Mutating a nanobody against a Pontiella desulfatans nucleotidyltransferase domain

The target was the polymerase beta nucleotidyltransferase domain-containing protein from Pontiella desulfatans.

Target sequence: MAFGLTDKDIELIRSAIEQHREIDEVLVFGSRAMGNHKVGSDVDLAVKGNGVSLRTISSLSSRLNEEAPLPYQFDVIDYATIDTPALIEHIDVHGKALYQRKERAE

Starting nanobody, numbered sequentially along the chain: EVKLVESGGGLVQPGGSLRLSCAASGSDSNLFLMGWYRQTPGKQRDLVADILRSGTTFYGDSVKGRFTISRDNTKNTVYLQMNSLKPEDTAVYYCYGLNTFGTNYWGQGTQVTVSS

Folding the sequences together gives this model.
């Protein structure tokens, strides 16, 4: 059970992410990445990808929070829009990949 | 649109304490990150403290151990407990908010003055 999530939870989250071809990587950060989360803590997700947009973030957030059968609150943010140095450093140092897009098929 | 309103600033003696509050109001006011930055004339705004909606906190080096940030997500309010205040803590303190779409929100600032 990674990040306080079941294997089924992780499969559902990855399936939702996979629908967005513009997403290259998703990192868990915050207390769940540090292993000190409280029961019911939000799942903090940083999304990376050159084509990630407001639509990407809105659609993925809606999928995870409203549509998928997941009992968690998700905070989904575009890594490229973060201009707070302390948060950037936290994600860079403590963030852990939940999803990484495989190399492009040729 | 989100509006941030600070309160709790003022004049205090060295070694004293103050508690700042900042309430977010408007549509979608349960912000992903809330926090406090401070600025003295002629300098850039410096991080004082940030807190994620999930509870993870970040502090500027000069305030670690003296200041405590907390938030009440049901009131969309962030708090800064400032203890063991020093003259170098004198600044305008700005409430800061960030939503998940990357939009930044700033309060108008509240003056904190630490002087004997």
């Amino acid at each position: 059970m990674a990040f306080g999530l079941t294997d089924k939870d992780i499969e559902l989250i990855r399936s939702a992410i996979e629908q967005h071809r513009e997403i290259d990587e998703v990192l868990v950060f915050g207390s769940r990445a540090m292993g000190n989360h409280k029961v019911g803590s939000d799942v903090d997700l940083a999304v990376k990808g050159n084509g990630v947009s407001l639509r990407t973030i809105s659609s993925l957030s809606s999928r995870l929070n409203e549509e998928a059968p997941l009992p968690y609150q998700f905070d989904v943010i575009d890594y490229a829009t973060i201009d707070t140095p302390a948060l950037i450093e936290h994600i860079d140092v403590h963030g852990k990949a939940l999803y990484q897009r495989k190399e492009r098929a040729e | 649109e989100v509006k941030l309103v600070e309160s709790g600033g003022g004049l205090v003696q060295p070694g004293g304490s103050l508690r700042l509050s900042c309430a977010a109001s408007g549509s979608d006011s349960n912000l992903f990150l809330m926090g406090w930055y401070r600025q003295t004339p002629g300098k850039q705004r410096d991080l004082v403290a940030d807190i994620l909606r999930s509870g993870t906190t970040f502090y500027g080096d000069s305030v670690k151990g003296r200041f405590t940030i907390s938030r009440d997500n049901t009131k969309n309010t962030v708090y800064l407990q400032m203890n063991s205040l020093k003259p170098e803590d004198t600044a305008v303190y700005y409430c800061y908010g960030l939503n998940t779409f990357g939009t930044n929100y700033w309060g108008q600032g509240t003056q904190v003055t630490v002087s004997s």

Every structure and effect here came from comparing computer predictions, and none was measured.

Applied to the starting design, F32Y and F101L were predicted to strongly disfavor binding. The binder's Phe32, in CDR1, had rested against the target's Phe29, Asp75, Ile77 and Leu87, while Phe101, in CDR3, lay on the target's Leu54, Ile57 and Ser58. One site gained a hydroxyl and the other lost its ring, but the variant could not be placed reliably, leaving the cause unclear.

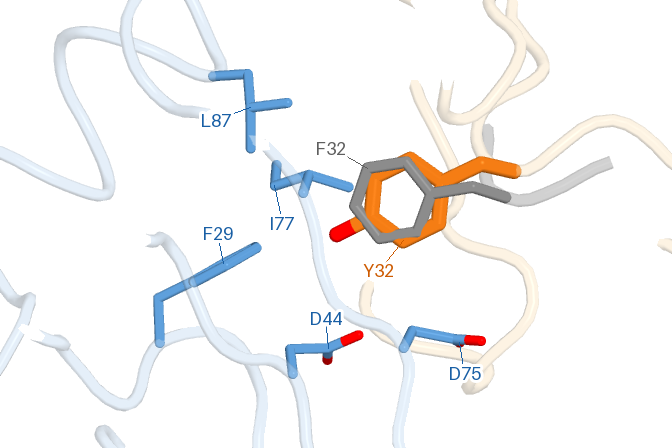
F32Y beside the target's Phe29, Asp75, Ile77 and Leu87, with the old side chain gray, the new one orange and target residues blue. These views use one predicted model apiece and draw its polar contacts as dashes; some don't hold up in repeat predictions, and the text doesn't count them.

The second trial paired F32Y with N104S and was flagged for a large predicted affinity loss. Asn104, in CDR3, had only grazed the target's Asp83. Again no trustworthy complex emerged. Tyr32 was common to both trials, but it had not been tested alone.

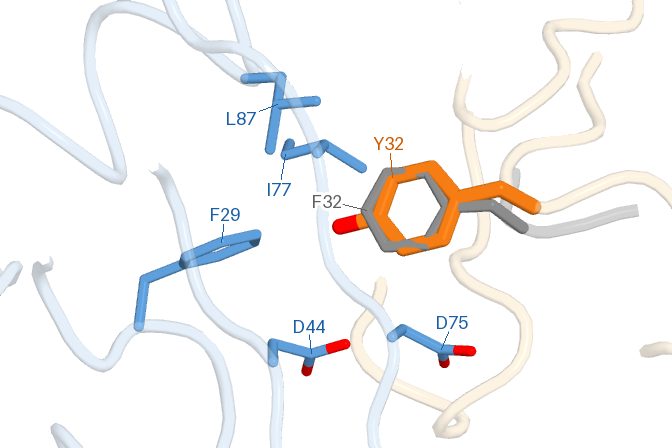
F32Y with the target's Phe29, Asp44, Asp75, Ile77 and Leu87.

Following F58H and T100F, the binder was expected to hold the target far less tightly. Phe58, in CDR2, had covered the target's helical Ala86, Leu87 and His90, a patch that a more polar histidine might suit poorly. Thr100, in CDR3, had only skimmed the target's Ile57 and Val76 through Asp78, and a ring there might not fit. With the binding position uncertain, both explanations remained guesses.

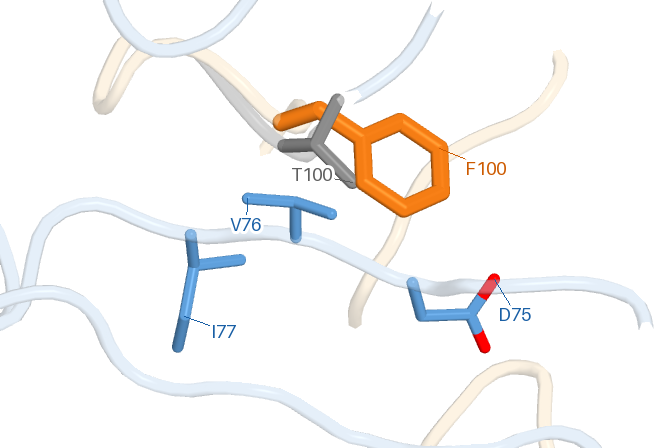
T100F near the target's Asp75, Val76 and Ile77.

In modelled binding, F32W and L52V made the binder far inferior to the running best, still the starting design. Both Phe32 and the CDR2 residue Leu52 had leaned on the target's Phe29. Enlarging one and shortening the other may have spoiled that shared fit, though no dependable structure showed it.

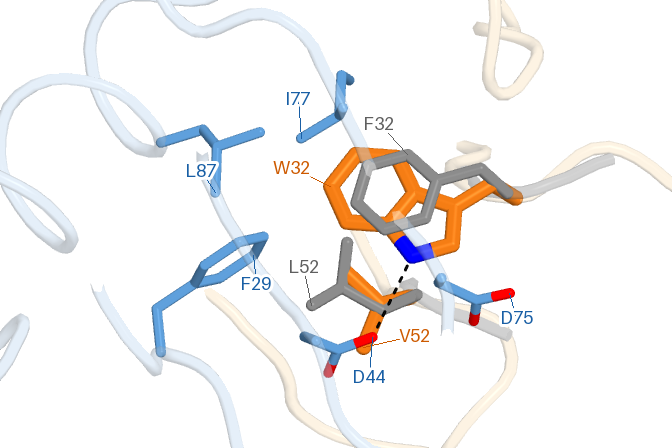
F32W and L52V around the target's Phe29, Asp75, Ile77 and Leu87.

Next came L98K and N104S, and the predicted call was greatly enhanced binding. Leu98, in CDR3, had hardly reached the target's Ile77. Lys98 formed a salt bridge with the target's Asp83 and a hydrogen bond to the backbone of Thr81, while Ser104, like the asparagine before it, only brushed Asp83. The binder also gained a hydrogen bond from Tyr96 to Asp83, and contacts from Leu52 to Leu87 and Thr100 to Ile77. A long, positive side chain reaching an acidic loop seemed the likeliest explanation, although the two mutations were not separated. Both were carried forward as the new running best.

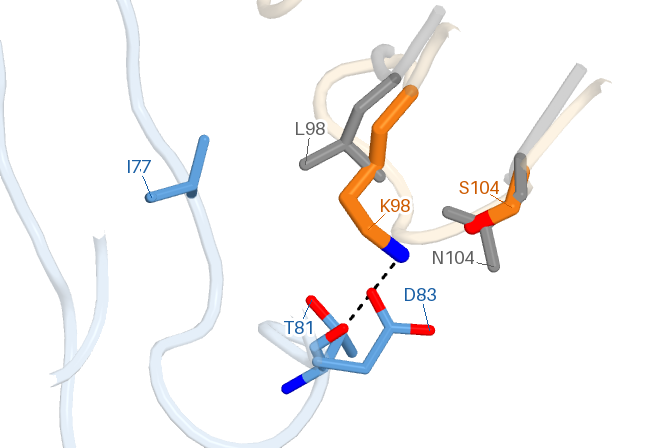
L98K and N104S with the target's Ile77, Thr81 and Asp83.

On this new background, L33S and F58Y were predicted to weigh heavily against binding. Leu33, in CDR1, had been in faint contact with the target's Thr84 and Leu87. Serine removed nonpolar bulk there, while Tyr58 added a hydroxyl to the ring that had covered Ala86, Leu87 and His90. The complex became too uncertain to tell which mattered.

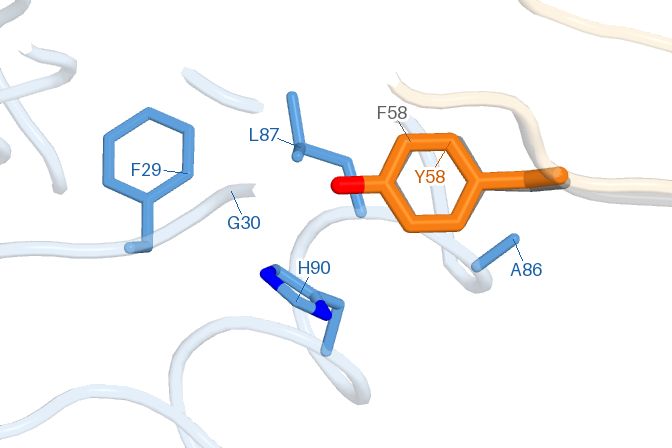
F58Y beside the target's Ala86, Leu87 and His90.

L52R and F101Y drew a flag for a steep drop in predicted affinity. Leu52 had been nestled against the target's Phe29 and Leu87, plausibly an awkward place for a charge. Tyrosine also made the ring facing the target's Leu54, Ile57 and Ser58 longer and more polar. No convincing arrangement was found for the pair.

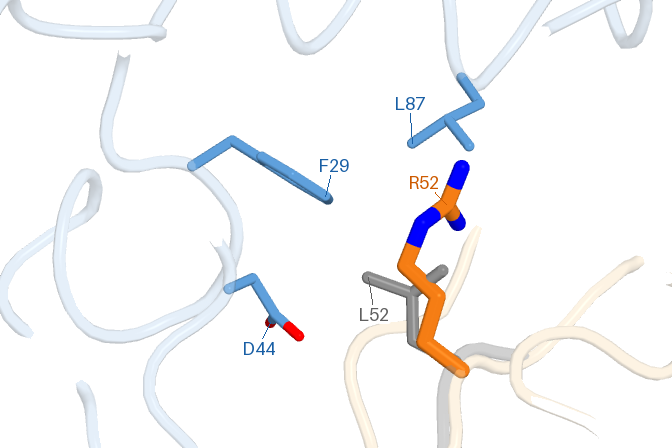
L52R near the target's Phe29, Asp44 and Leu87, with the variant overlaid on the earlier design's pose.

With Y96P and G102L, both in CDR3, the binder was expected to bind about as tightly as the running best. Proline gave up Tyr96's hydrogen bond to the target's Asp83 and its contact with Thr84. Leu102 settled against the target's Thr81 and Ile82, where glycine had only grazed Thr81. The binder's Thr100 traded Ile77 for Asp75, and Leu52 lost Leu87. Gains and losses may have cancelled, and neither mutation was kept.

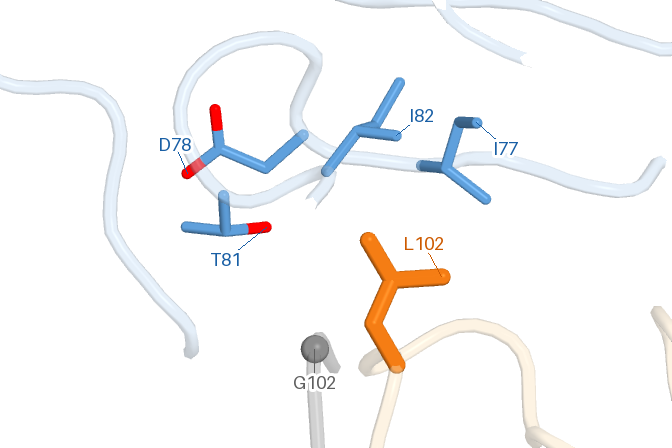
G102L with the target's Ile77, Asp78, Thr81 and Ile82.

D50E and S54L, both in CDR2, presumably left the binder inferior to the running best in predicted binding. The longer Glu50 made fuller contact with the target's Thr84. The binder's new Leu54 lay along the target's Asp42, Val43 and Asp44, but lost serine's hydrogen bond to Asp44. Putting a greasy group beside two carboxylates was probably a poor trade.

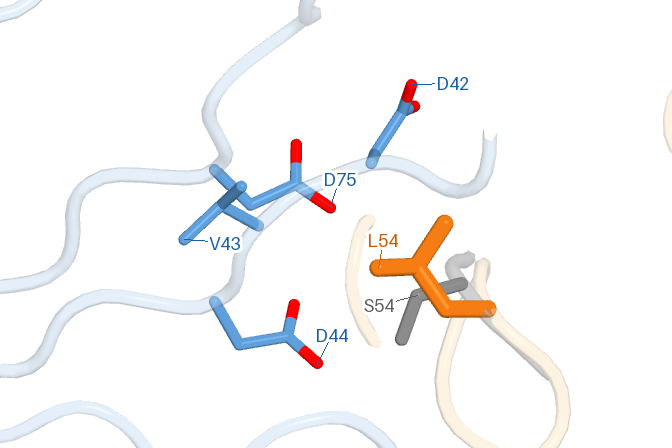
S54L against the target's Asp42, Val43, Asp44 and Asp75.

For F101W and S104K, the computed verdict was sharply reduced binding. Despite its size, Trp101 kept only the target's Leu54, losing Ile57 and Ser58. Lys104 made a salt bridge to the target's Asp83, but Tyr96's hydrogen bond to that residue disappeared, as did Leu52's contact with Leu87. The extra charge may have displaced an existing partner of Asp83.

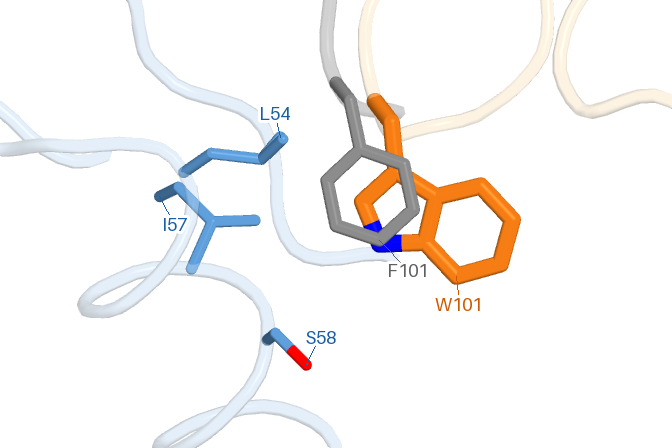
F101W near the target's Leu54, Ile57 and Ser58.

Applied to the running best, R53Q and F58L disfavored binding in the prediction. Arg53, in CDR2, had formed a salt bridge with the target's Asp75, whereas neutral glutamine made only glancing contact with Asp42 and Asp75. The binder's Phe32 lost Asp75 too. Leu58 still covered the target's Ala86, Leu87 and His90, so the missing charge looked the more likely cause.

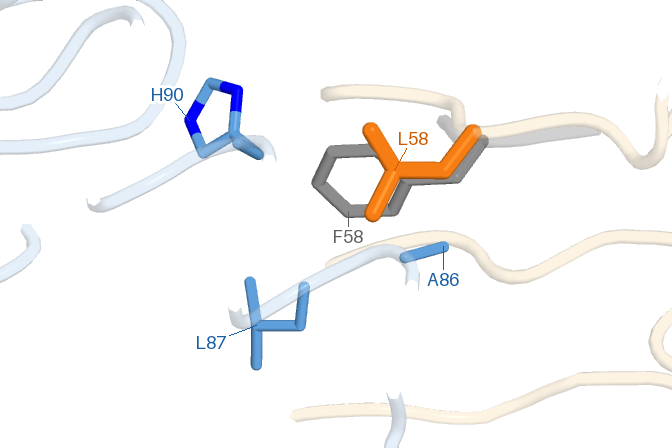
F58L with the target's Ala86, Leu87 and His90.

The flag on R53F and F101Y was a large expected affinity loss. Phenylalanine could not replace Arg53's salt bridge to the target's Asp75, and Tyr101 again altered the ring facing the target's Leu54 and Ile57. The variant had no well-defined position on the target, so the blame could not be divided.

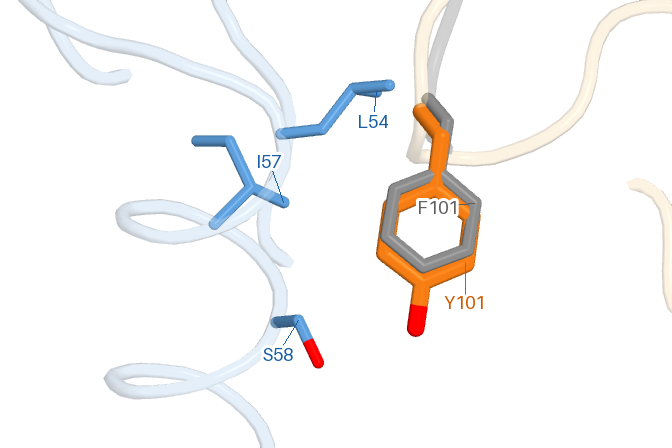
F101Y beside the target's Leu54, Ile57 and Ser58.

After D50Y and R53K, the binder was predicted to bind less tightly. Lys53 kept the charge and bridged both Asp42 and Asp75 on the target. Tyr50 pressed against the target's Thr84, while the binder's Tyr96 lost its hydrogen bond to neighboring Asp83. The contacts did not fully explain the decline, though both larger residues tried at position 50 had now accompanied one.

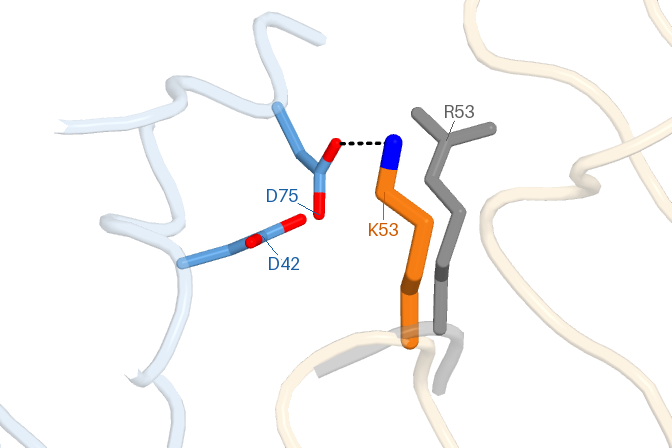
R53K with the target's Asp42 and Asp75.

As for modelled binding, F58Y and G102W put the binder far below the running best. Tryptophan added great bulk where glycine had just reached the target's Thr81, and no credible complex resulted. Histidine or tyrosine at position 58 had now accompanied that result every time, while leucine had preserved the contacts. This suggested that the target's Ala86 and Leu87 preferred a wholly nonpolar partner.

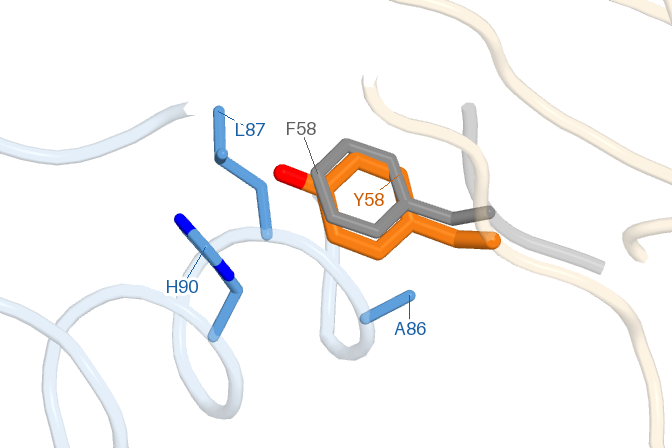
F58Y facing the target's Ala86, Leu87 and His90.

Then came F32Y with F101D, and the predicted call was enhanced binding. Tyr32 kept the target's Asp75, Ile77 and Leu87 but no longer rested on Phe29. Asp101 gave up the ring's helix contacts and only brushed the target's Leu54. Meanwhile the binder's Leu33 closed on Thr84, and Ser104 formed a hydrogen bond to Asp83. Releasing the helix may have let CDR3 settle toward Asp83, but neither mutation could be credited alone. Tyr32 had fared badly in designs lacking both Lys98 and Asp101, so its surroundings apparently mattered. Both mutations joined the running best.

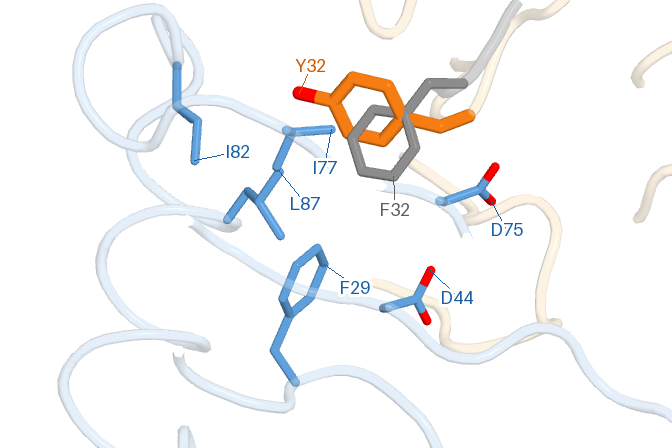
F32Y among the target's Phe29, Asp75, Ile77, Ile82 and Leu87.

Added to that design, N30Q and T56S were computed to disfavor binding. Asn30, in CDR1, had lightly touched the target's Asp75, and glutamine found no lasting partner. In CDR2, Ser56 kept threonine's hydrogen bond to the backbone of the target's Ser31, shedding only a methyl group. These small contact changes did not clearly account for the loss.

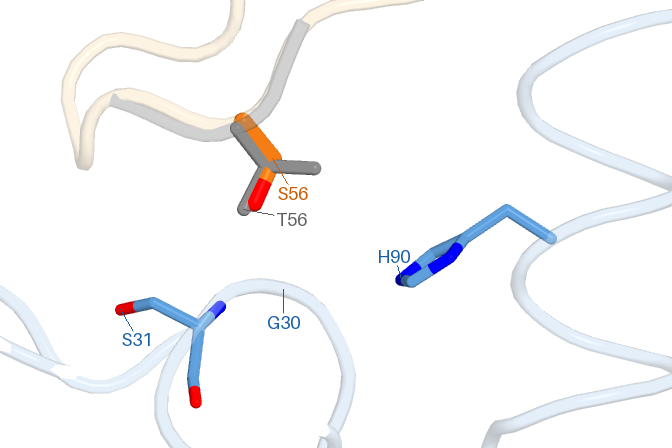
T56S near the target's Gly30, Ser31 and His90.

K98A and S104H were flagged for a predicted loss of affinity. Alanine removed Lys98's salt bridge to the target's Asp83 and its hydrogen bond to the Thr81 backbone. His104 formed hydrogen bonds to both and lay against Asp83, yet this did not compensate. That supported the idea that the charge at position 98 was valuable.

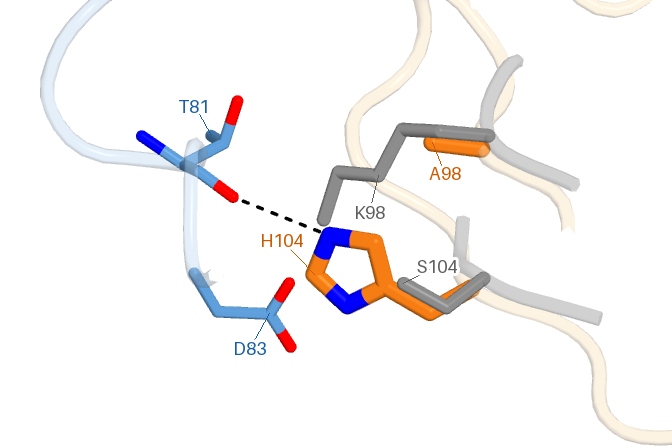
S104H and K98A with the target's Thr81 and Asp83.

Following T56Q and Y96R, the binder was expected to grip the target less tightly. Gln56 lay against the target's Gly30 and His90 but lost the hydrogen bond to the Ser31 backbone. Arg96 replaced tyrosine's contacts with a salt bridge to the target's Asp83 and a hydrogen bond to Thr84. However, the binder's Tyr32 lost Leu87, Leu33 lost Thr84, and Ser104 lost its bond to Asp83. As with Lys104, a second positive charge at Asp83 came with losses nearby.

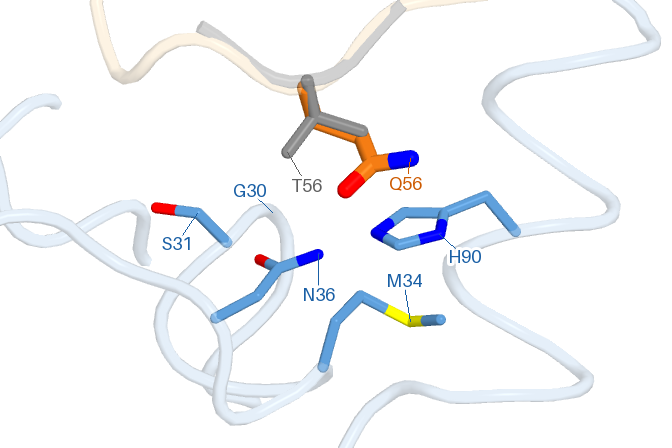
T56Q with the target's Gly30, Ser31, Met34, Asn36 and His90.

The best design overall carried F32Y, L98K, F101D and N104S. It was predicted to bind far better than the starting nanobody, with a confidently modelled interface.

Final sequence: EVKLVESGGGLVQPGGSLRLSCAASGSDSNLYLMGWYRQTPGKQRDLVADILRSGTTFYGDSVKGRFTISRDNTKNTVYLQMNSLKPEDTAVYYCYGKNTDGTSYWGQGTQVTVSS

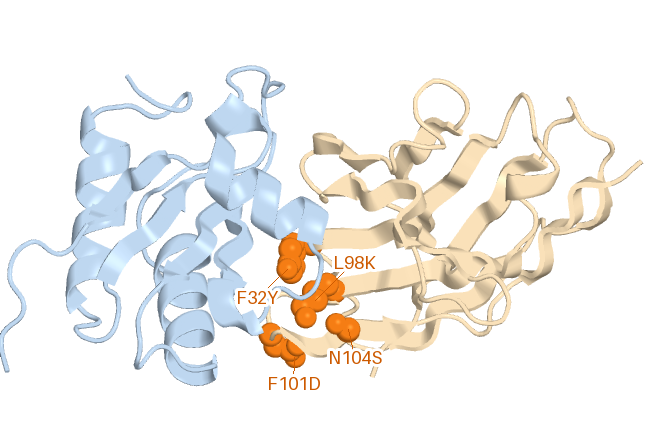
The final complex, with the target pale blue, the binder pale orange and the side chains that differ from the start shown as orange spheres.

The predictions favored a binder that met this target's aspartates with well-placed polar partners. Lys98 reached the target's Asp83 and Thr81 backbone, supported by hydrogen bonds from Tyr96 and Ser104 to Asp83. In CDR2, positive Arg53 paired with the target's Asp42 and Asp75, small Ser54 bonded to Asp44, and Thr56 to the Ser31 backbone. The nonpolar surface was best served by Phe58 over the target's Ala86, Leu87 and His90, Leu52 on Phe29, and an aromatic residue at binder position 32 against Ile77 and Leu87. The binder's Leu33 on Thr84 and Thr100 on Ile77 completed the fit, while a ring at position 101 was dispensable in the final combination.

The predictions argued against removing the binder's charges at 53 or 98, adding a second positive charge at the target's Asp83, or placing polar rings at 58, a charge at 52 or extra bulk at 50 and 54. Because mutations always came in pairs, these preferences remained inferences about combinations.